User: What surface does this nanobody cover on its target, a YraN family protein from Hyphomicrobiales?

Target: MRGNPKAHRRATRRRAEEDGRRAETFAALYLRLKGYRIIATRYRTRVGEIDLVARRGPTLVFVEVKRRSGAGPAALAGALEAVNARRIAQAAEGFRSARPEFASFDCRFDVIVLAPARLPYHLEDAFRAP

Starting nanobody: EVQLVESGGGLVRAGGSLRLSCAASLRGVSFSSLYLGWFRQDPGKEREFVAAISDPLNFISYPDSVKGRFTISKDNARNAVYLQMNNLKPEDTAVYYCAVYSLSPGGYDYEEYWGQGTQVTVSS

The predicted pose of the binder on its target:
Amino acid sequence: MRGNPKAHRRATRRRAEEDGRRAETFAALYLRLKGYRIIATRYRTRVGEIDLVARRGPTLVFVEVKRRSGAGPAALAGALEAVNARRIAQAAEGFRSARPEFASFDCRFDVIVLAPARLPYHLEDAFRAP
Amino acid sequence: EVQLVESGGGLVRAGGSLRLSCAASLRGVSFSSLYLGWFRQDPGKEREFVAAISDPLNFISYPDSVKGRFTISKDNARNAVYLQMNNLKPEDTAVYYCAVYSLSPGGYDYEEYWGQGTQVTVSS
């Protein structure tokens, strides 16, 4: 006899949320080591969410963090295909328009793909606002 | 727990060299598991990234402003990280800080530790 379906779904969502939080923490640390300053984490709006907002010099960078279980082009391609560029770009516009200190900054959309015990794959300028 | 002490700063003429050291005192964490960096700051300005090294990923990073002139290295046996600064310019004048990052157990957060800083002054 299987357990309670609603309780099972809640436990699965909580574990996925915890895994996502761990990935974002490591990505933020990785960006710090590449000289970025972290401006915001888990920036949420009604239209979308941005995992990390960072800056380096005059560039404001909106970062989507993805996990992969394995190495190789197929895992990377799958992570990139899962990116919802429209929703991220909409949230980024909201972030930027609310903060005049970034009005003159260049904007860039990056993806960081993480796998256990491996160097992050940081794809700069991974997509453009559609 | 991590405590950091920088040394090796001083006054040097443009074109000269200095070697900064950062000694770490550790409790409950292995030095080889830490993420290490150097930052610098002029008064009234934001802290600027200078170099980073992470072991075991053998990752090293520099901004364009110091690439080719500065070299970060570490000595796990001495719990130390170093910054070799060559061909120094007046623009390199700043207080230099050693920084260490440690992931919390479980990976939900990380801790930052900073030294007190060491002054580097480059005269033209």
């Amino acid at each position: 006899m299987r357990g309670n379906p609603k309780a099972h779904r809640r436990a699965t969502r909580r574990r996925a949320e915890e895994d996502g939080r761990r990935a974002e923490t490591f990505a933020a640390l990785y960006l710090r080591l590449k000289g970025y300053r972290i401006i915001a984490t888990r920036y949420r709006t009604r239209v979308g969410e941005i995992d990390l907002v960072a800056r380096r010099g005059p560039t404001l960078v909106f970062v989507e963090v993805k996990r992969r279980s394995g190495a190789g082009p197929a895992a990377l391609a799958g992570a990139l295909e899962a990116v919802n560029a429209r929703r991220i770009a909409q949230a980024a516009e909201g972030f930027r328009s609310a903060r005049p200190e970034f009005a003159s900054f260049d904007c860039r959309f990056d993806v960081i793909v993480l796998a256990p015990a491996r160097l992050p794959y940081h794809l700069e300028d991974a997509f453009r606002a559609p | 727990e991590v405590q950091l002490v920088e040394s090796g700063g001083g006054l040097v003429r443009a074109g000269g060299s200095l070697r900064l050291s950062c000694a770490a005192s550790l409790r409950g964490v292995s030095f080889s598991s830490l993420y290490l960096g150097w930052f610098r700051q002029d008064p009234g300005k934001e802290r600027e990234f200078v170099a980073a090294i992470s072991d075991p990923l053998n990752f090293i990073s520099y901004p364009d402003s110091v690439k080719g002139r500065f070299t970060i290295s570490k000595d796990n046996a001495r719990n130390a990280v170093y910054l070799q600064m060559n061909n120094l310019k007046p623009e390199d004048t700043a207080v230099y800080y050693c920084a260490v990052y440690s992931l919390s157990p479980g990976g939900y957060d990380y801790e930052e530790y900073w030294g007190q800083g060491t002054q580097v002054t480059v005269s033209s």

Reply: Mainly one helix. The target's Phe26, Leu29, Tyr30 and Leu33 form a hydrophobic patch beside loop residue Leu119. Glu18, Arg21 and Arg22 lie toward one end, and Arg32 and Lys34 toward the other, near strand residues Arg37 and Arg55. Numbering is sequential along each chain, with no antibody scheme. All structures and binding changes here are computed, not measured.

User: Taking the starting nanobody as the baseline, is binding tighter or looser after Y35S with S54R?

Reply: Much looser, by prediction. The binder's Tyr35, in CDR1, rests against the target's Phe26, Leu29 and Leu33, while Ser54, in CDR2, grazes Leu33. The mutant has no reliable pose. Losing the ring and adding a charge beside a hydrophobic patch could both contribute.

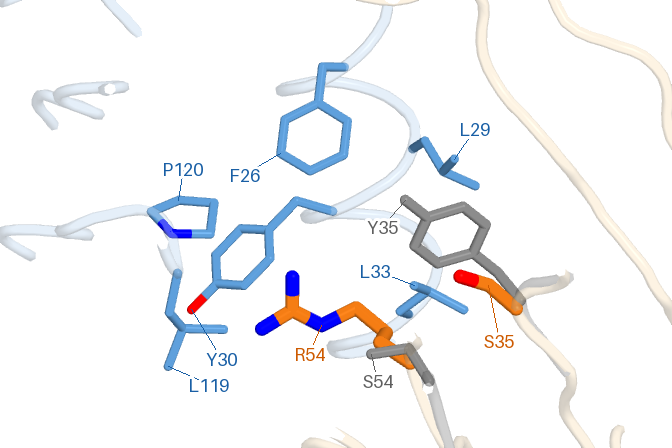
S54R and Y35S laid onto the baseline pose near target Phe26, Leu29 and Leu33, with old side chains gray, new ones orange and target residues blue. Here and below, any dashes link polar atoms that lie close in one sampled model; some don't hold up in repeat predictions, and the text doesn't count them.

User: How do S54A and S61G together affect the thermodynamic favourability of binding?

Reply: Its predicted value falls sharply. Both CDR2 serines only brush the target's Leu33, with Ser61 also near Lys34. The mutant cannot be placed confidently, and such light contacts do not explain why.

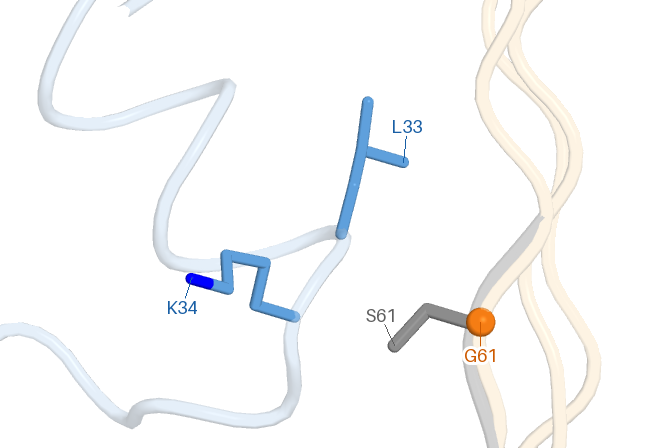
S61G laid onto the baseline pose beside target Leu33 and Lys34.

User: Is binding diminished in the mutant with A52Y and Y108Q?

Reply: Yes, greatly, in the model. The binder's Ala52, in CDR2, sits against the target's Leu33. Tyr108, in CDR3, lies along the target's Glu18, Arg21 and Arg22, hydrogen bonding to Arg22 and, through backbone, to Thr25. No dependable pose emerges. Crowding at position 52 is plausible, but the substitutions cannot be separated.

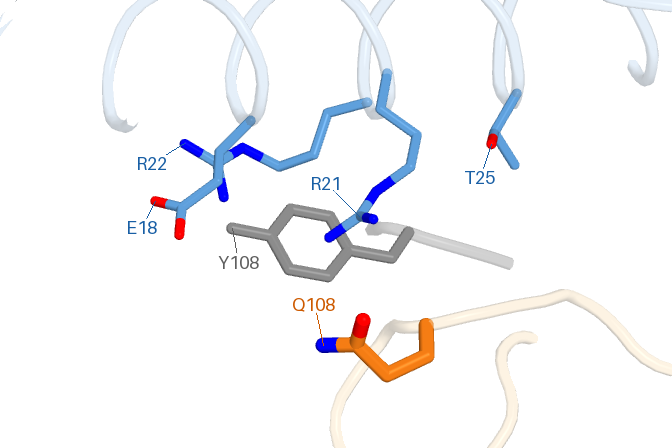
Y108Q laid onto the baseline pose near target Glu18, Arg21, Arg22 and Thr25.

User: Is S54N with Y108E harmful or helpful to the complex?

Reply: Very harmful, as predicted, and the pose is uncertain. Glutamate might seem suited to the target's Arg21 and Arg22, but it gives up the ring's packing and would also neighbour Glu18. Asparagine, replacing the serine near the target's Leu33, may share the blame.

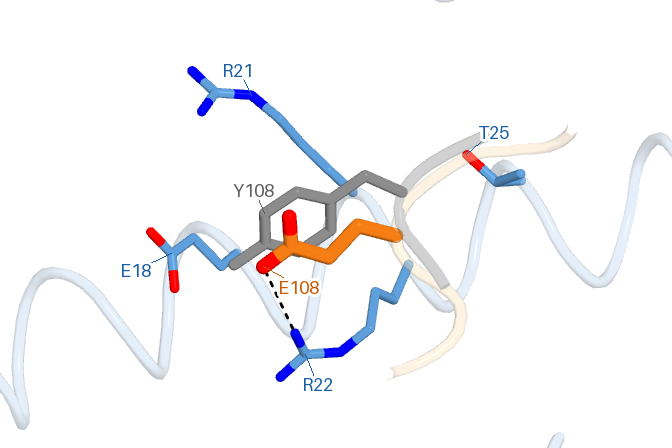
Y108E with target Glu18, Arg21, Arg22 and Thr25.

User: Tighter or looser after Y35V alone?

Reply: Looser, the model says, with no trustworthy pose. Valine is hydrophobic, but probably too short to replace tyrosine across the target's Phe26, Leu29 and Leu33.

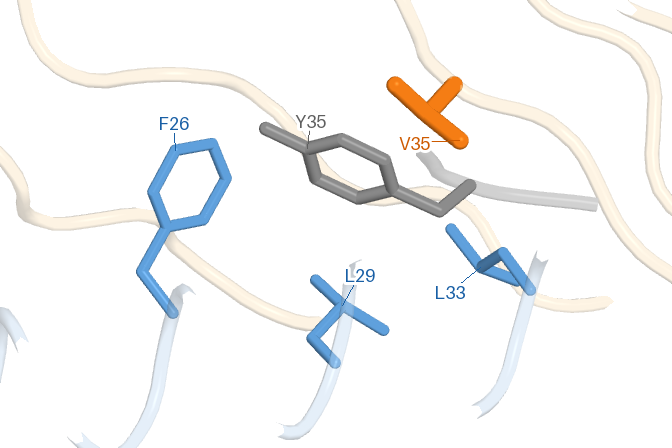
Y35V with target Phe26, Leu29 and Leu33.

User: What does Y101F do to the favourability of binding?

Reply: It rises substantially in the prediction, and this mutant becomes the baseline. The CDR3 ring still lies against the target's Leu29, Arg32 and Leu33, but its hydrogen bond to Arg32 is gone. Burying a hydroxyl costs its interactions with water, and here that bond may not repay the cost.

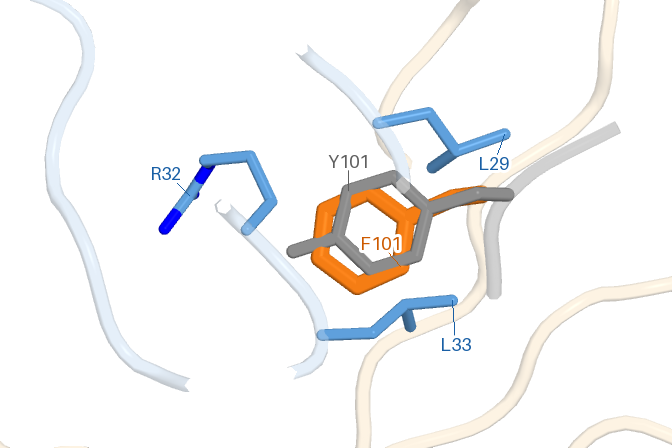
Y101F with target Leu29, Arg32 and Leu33.

User: Does Y110F diminish binding?

Reply: Yes, the predicted loss is large. The binder's Tyr110, also in CDR3, meets the target's Ala28, Leu29 and Arg32, whereas the mutant has no convincing pose. The hydroxyl seems to matter, although no hydrogen bond to the target accounts for that.

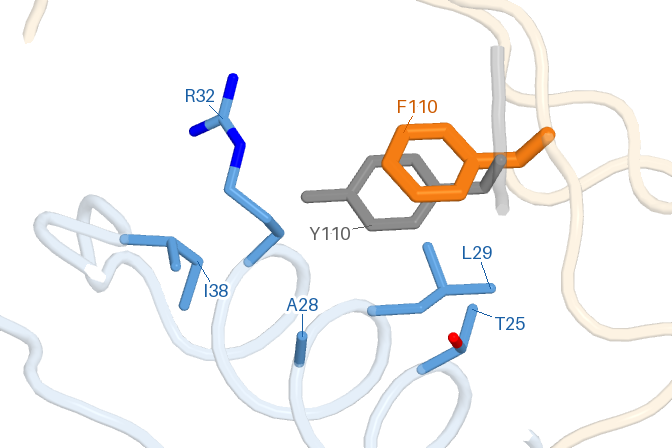
Y110F laid onto the baseline pose near target Ala28, Leu29 and Arg32.

User: Is Y108H harmful or helpful?

Reply: Roughly neutral in the model, so the baseline stays. Histidine keeps the packing against the target's Arg21 and the backbone hydrogen bond to Thr25, but loses tyrosine's contacts with Glu18 and Arg22. Those appear dispensable.

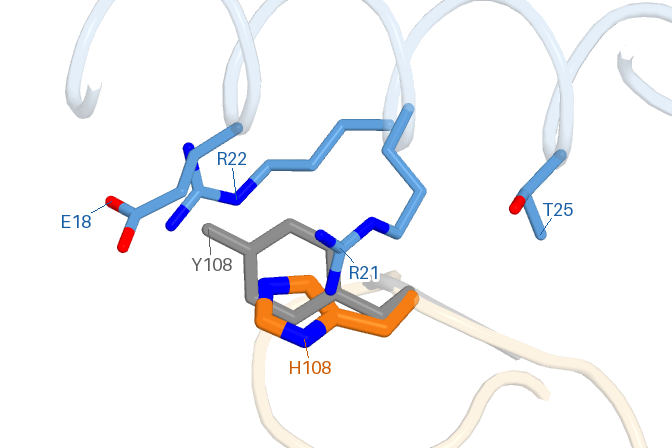
Y108H with target Glu18, Arg21, Arg22 and Thr25.

User: Does A52V make binding tighter or looser?

Reply: Far looser, as computed, with no reliable pose. The binder's alanine already touches the target's Leu33, so there is probably no room for a branched side chain. That also fits the mutant carrying tyrosine here.

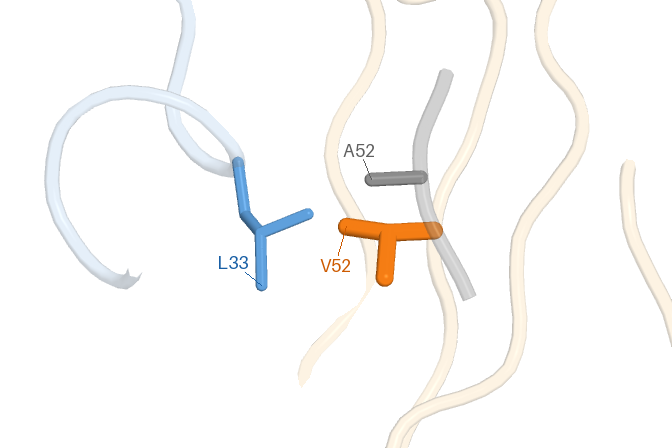
A52V beside target Leu33.

User: How does favourability respond to F59H with E112N?

Reply: It is predicted to drop steeply. The binder's Phe59, in CDR2, contacts the target's Tyr30, Leu33 and Leu119, and Glu112, in CDR3, forms a salt bridge with Arg32. The mutant's placement is uncertain. A more polar ring on the hydrophobic patch, the missing charge, or both could be responsible.

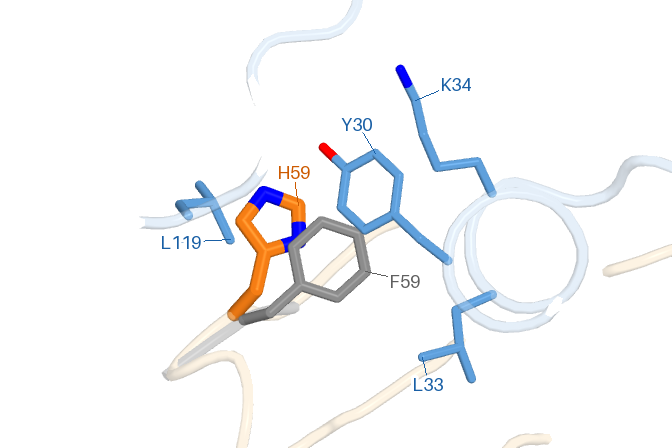
F59H laid onto the baseline pose near target Tyr30, Leu33, Lys34 and Leu119.

User: Is binding diminished by F59L with G106S?

Reply: No, predicted binding is enhanced, and both enter the baseline. Leucine keeps contact with the target's Leu33 while giving up Tyr30 and Leu119. In CDR3, Ser106 makes a backbone hydrogen bond to the target's Arg22, which glycine only skimmed. The binder's Leu103 also gains contact with the target's Phe26, and Tyr108 loses its hydrogen bond to Arg22. The loop may settle better, but neither substitution can be credited alone.

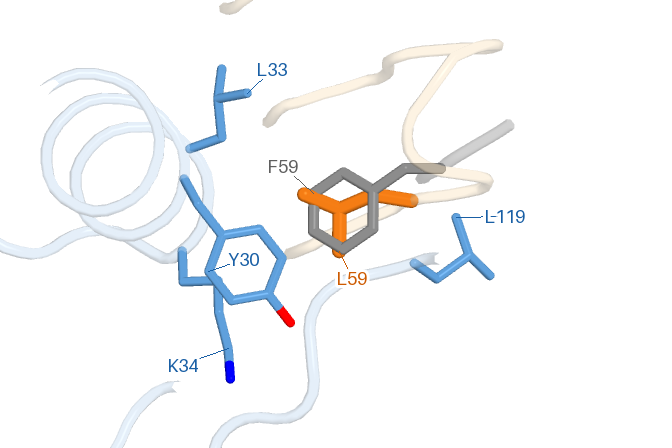
F59L with target Tyr30, Leu33, Lys34 and Leu119.

User: Does Y35W with S54N harm or help the complex?

Reply: It does considerable harm in the prediction. Tyrosine in this baseline touches the target's Leu29 and Leu33, and tryptophan extends to Phe26 and Tyr30 as well. Asn54 loses serine's light touch on Leu33. Wider contact is no guarantee: the larger ring may fit awkwardly, or asparagine may be the problem.

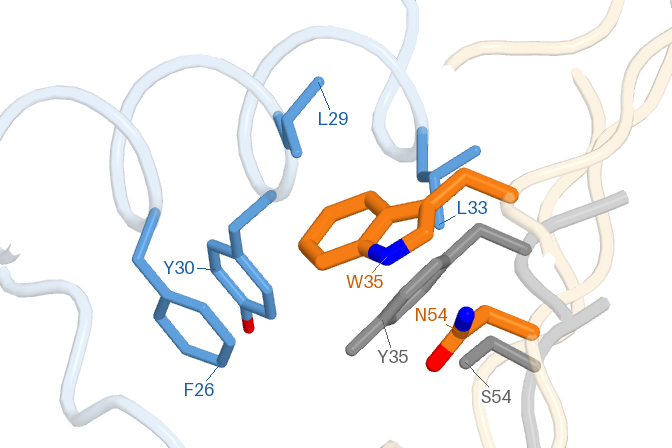
Y35W and S54N with target Phe26, Leu29, Tyr30 and Leu33.

User: Tighter or looser with S54W and L57M?

Reply: Much looser, according to the model. Trp54 reaches the target's Tyr30 and Leu33, where serine hardly made contact. At CDR2 position 57, leucine meets the target's Phe26, Tyr30 and Pro120, while methionine meets Phe26 and Leu119. The binder's Leu103 also comes off Phe26, suggesting that the new side chains disturb neighbouring packing.

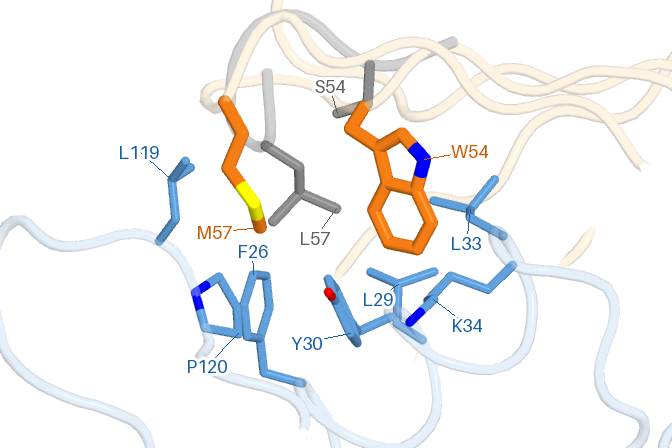
L57M and S54W with target Phe26, Tyr30, Leu33, Leu119 and Pro120.

User: How do L36P and P56L affect favourability?

Reply: It goes up in the prediction, and both join the baseline. At CDR1 position 36, proline loses leucine's faint contact with the target's Leu33. At CDR2 position 56, leucine only grazes the target's Leu119, as proline did. These contacts do not explain the gain; since proline restricts the backbone, altered loop shape is one possibility.

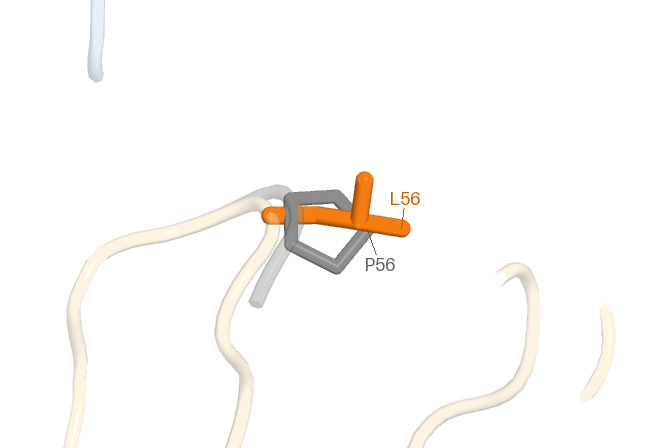
P56L, with no target residue close enough to be drawn.

User: Is binding diminished in the L57A and Y108R mutant?

Reply: Yes, modelled binding is weaker. Arg108 forms a salt bridge with the target's Glu18 and backbone hydrogen bonds to Arg21 and Thr25, but Ala57 loses leucine's packing against Phe26, Tyr30 and Pro120. The binder's Asn58 picks up the target's Leu119, while Phe101 leaves Leu33. Lost hydrophobic packing may outweigh the new polar contacts.

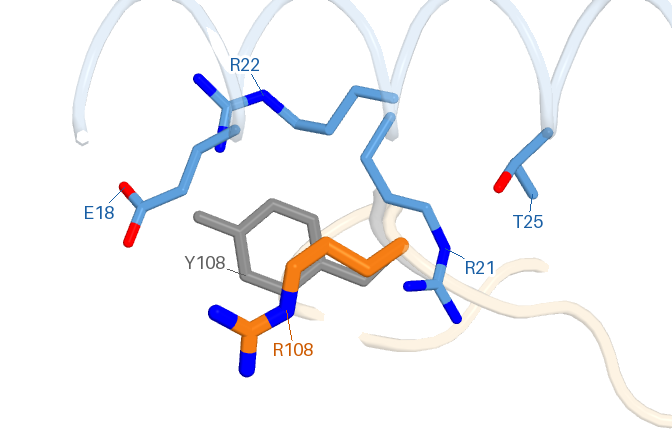
Y108R with target Glu18, Arg21, Arg22 and Thr25.

User: Is F101Y with G107D harmful or helpful?

Reply: Harmful, by prediction. Tyrosine restores the hydrogen bond to the target's Arg32 with the same packing partners. In CDR3, Asp107 makes no lasting contact, whereas glycine brushed the target's Arg21, Arg22 and Thr25. The result fits the earlier preference for phenylalanine, though aspartate may contribute.

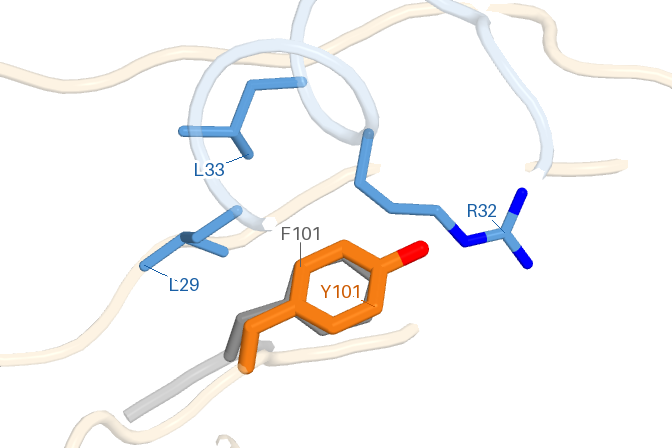
F101Y with target Leu29, Arg32 and Leu33.

User: Tighter or looser after S106E with Y108L?

Reply: Neither, really, in the model, so the baseline is unchanged. Glu106 keeps the backbone hydrogen bond to the target's Arg22 without forming a salt bridge. Leu108 lies along the target's Glu18, Arg21 and Arg22 like tyrosine, keeping the backbone bond to Thr25 and adding one to Arg21. An aromatic ring seems unnecessary here.

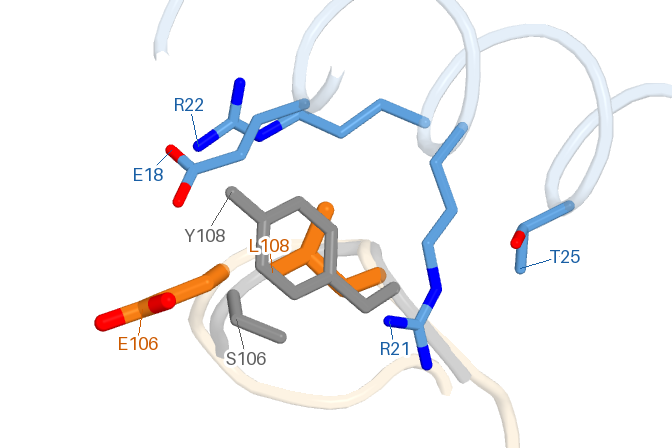
Y108L and S106E with target Glu18, Arg21, Arg22 and Thr25.

User: Which design comes out best overall?

Reply: The one carrying L36P, P56L, F59L, Y101F and G106S. It has a confidently modelled interface and is predicted to bind far better than the start.

Final nanobody: EVQLVESGGGLVRAGGSLRLSCAASLRGVSFSSLYPGWFRQDPGKEREFVAAISDLLNLISYPDSVKGRFTISKDNARNAVYLQMNNLKPEDTAVYYCAVFSLSPSGYDYEEYWGQGTQVTVSS

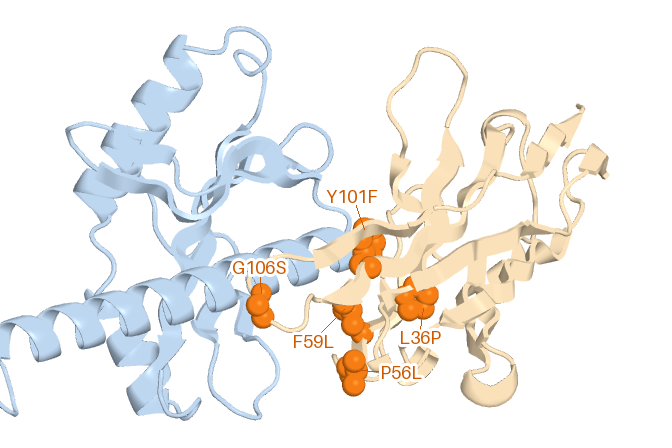
The whole final complex, with the target pale blue, the binder pale orange and side chains that differ from the start as orange spheres.

User: So what does this target want from a binder?

Reply: The predictions favor closely fitted hydrophobic cover over the target's Leu29 and Leu33. On the binder, that means phenylalanine at 101, tyrosine at 35 and 110, and a small alanine at 52. Leu57 covers the target's Phe26, Tyr30 and Pro120, and Leu59 meets Leu33 and Lys34. Leu59, Ser106, Pro36 and Leu56 are supported only as parts of pairs.

Around that core, the binder's Glu112 pairs with the target's Arg32, and Ser61 hydrogen bonds to the backbone of Leu33. In the framework, Glu46 pairs with the target's Arg37 and Arg55, and Phe49 covers Leu33 to Gly35, though neither is varied here. Binder positions 106 and 108 make backbone hydrogen bonds to the target's Arg22 and Thr25 and allow some variety, with histidine or leucine tolerated at 108.

The predictions argue against shrinking the binder's Tyr35, enlarging Ala52, removing the hydroxyl of Tyr110 or restoring one at 101. Replacing Ser54, or putting glutamine or glutamate at 108, also looks risky, though these always come with another substitution. An extra contact or hydrogen bond is not by itself a sign of better predicted binding.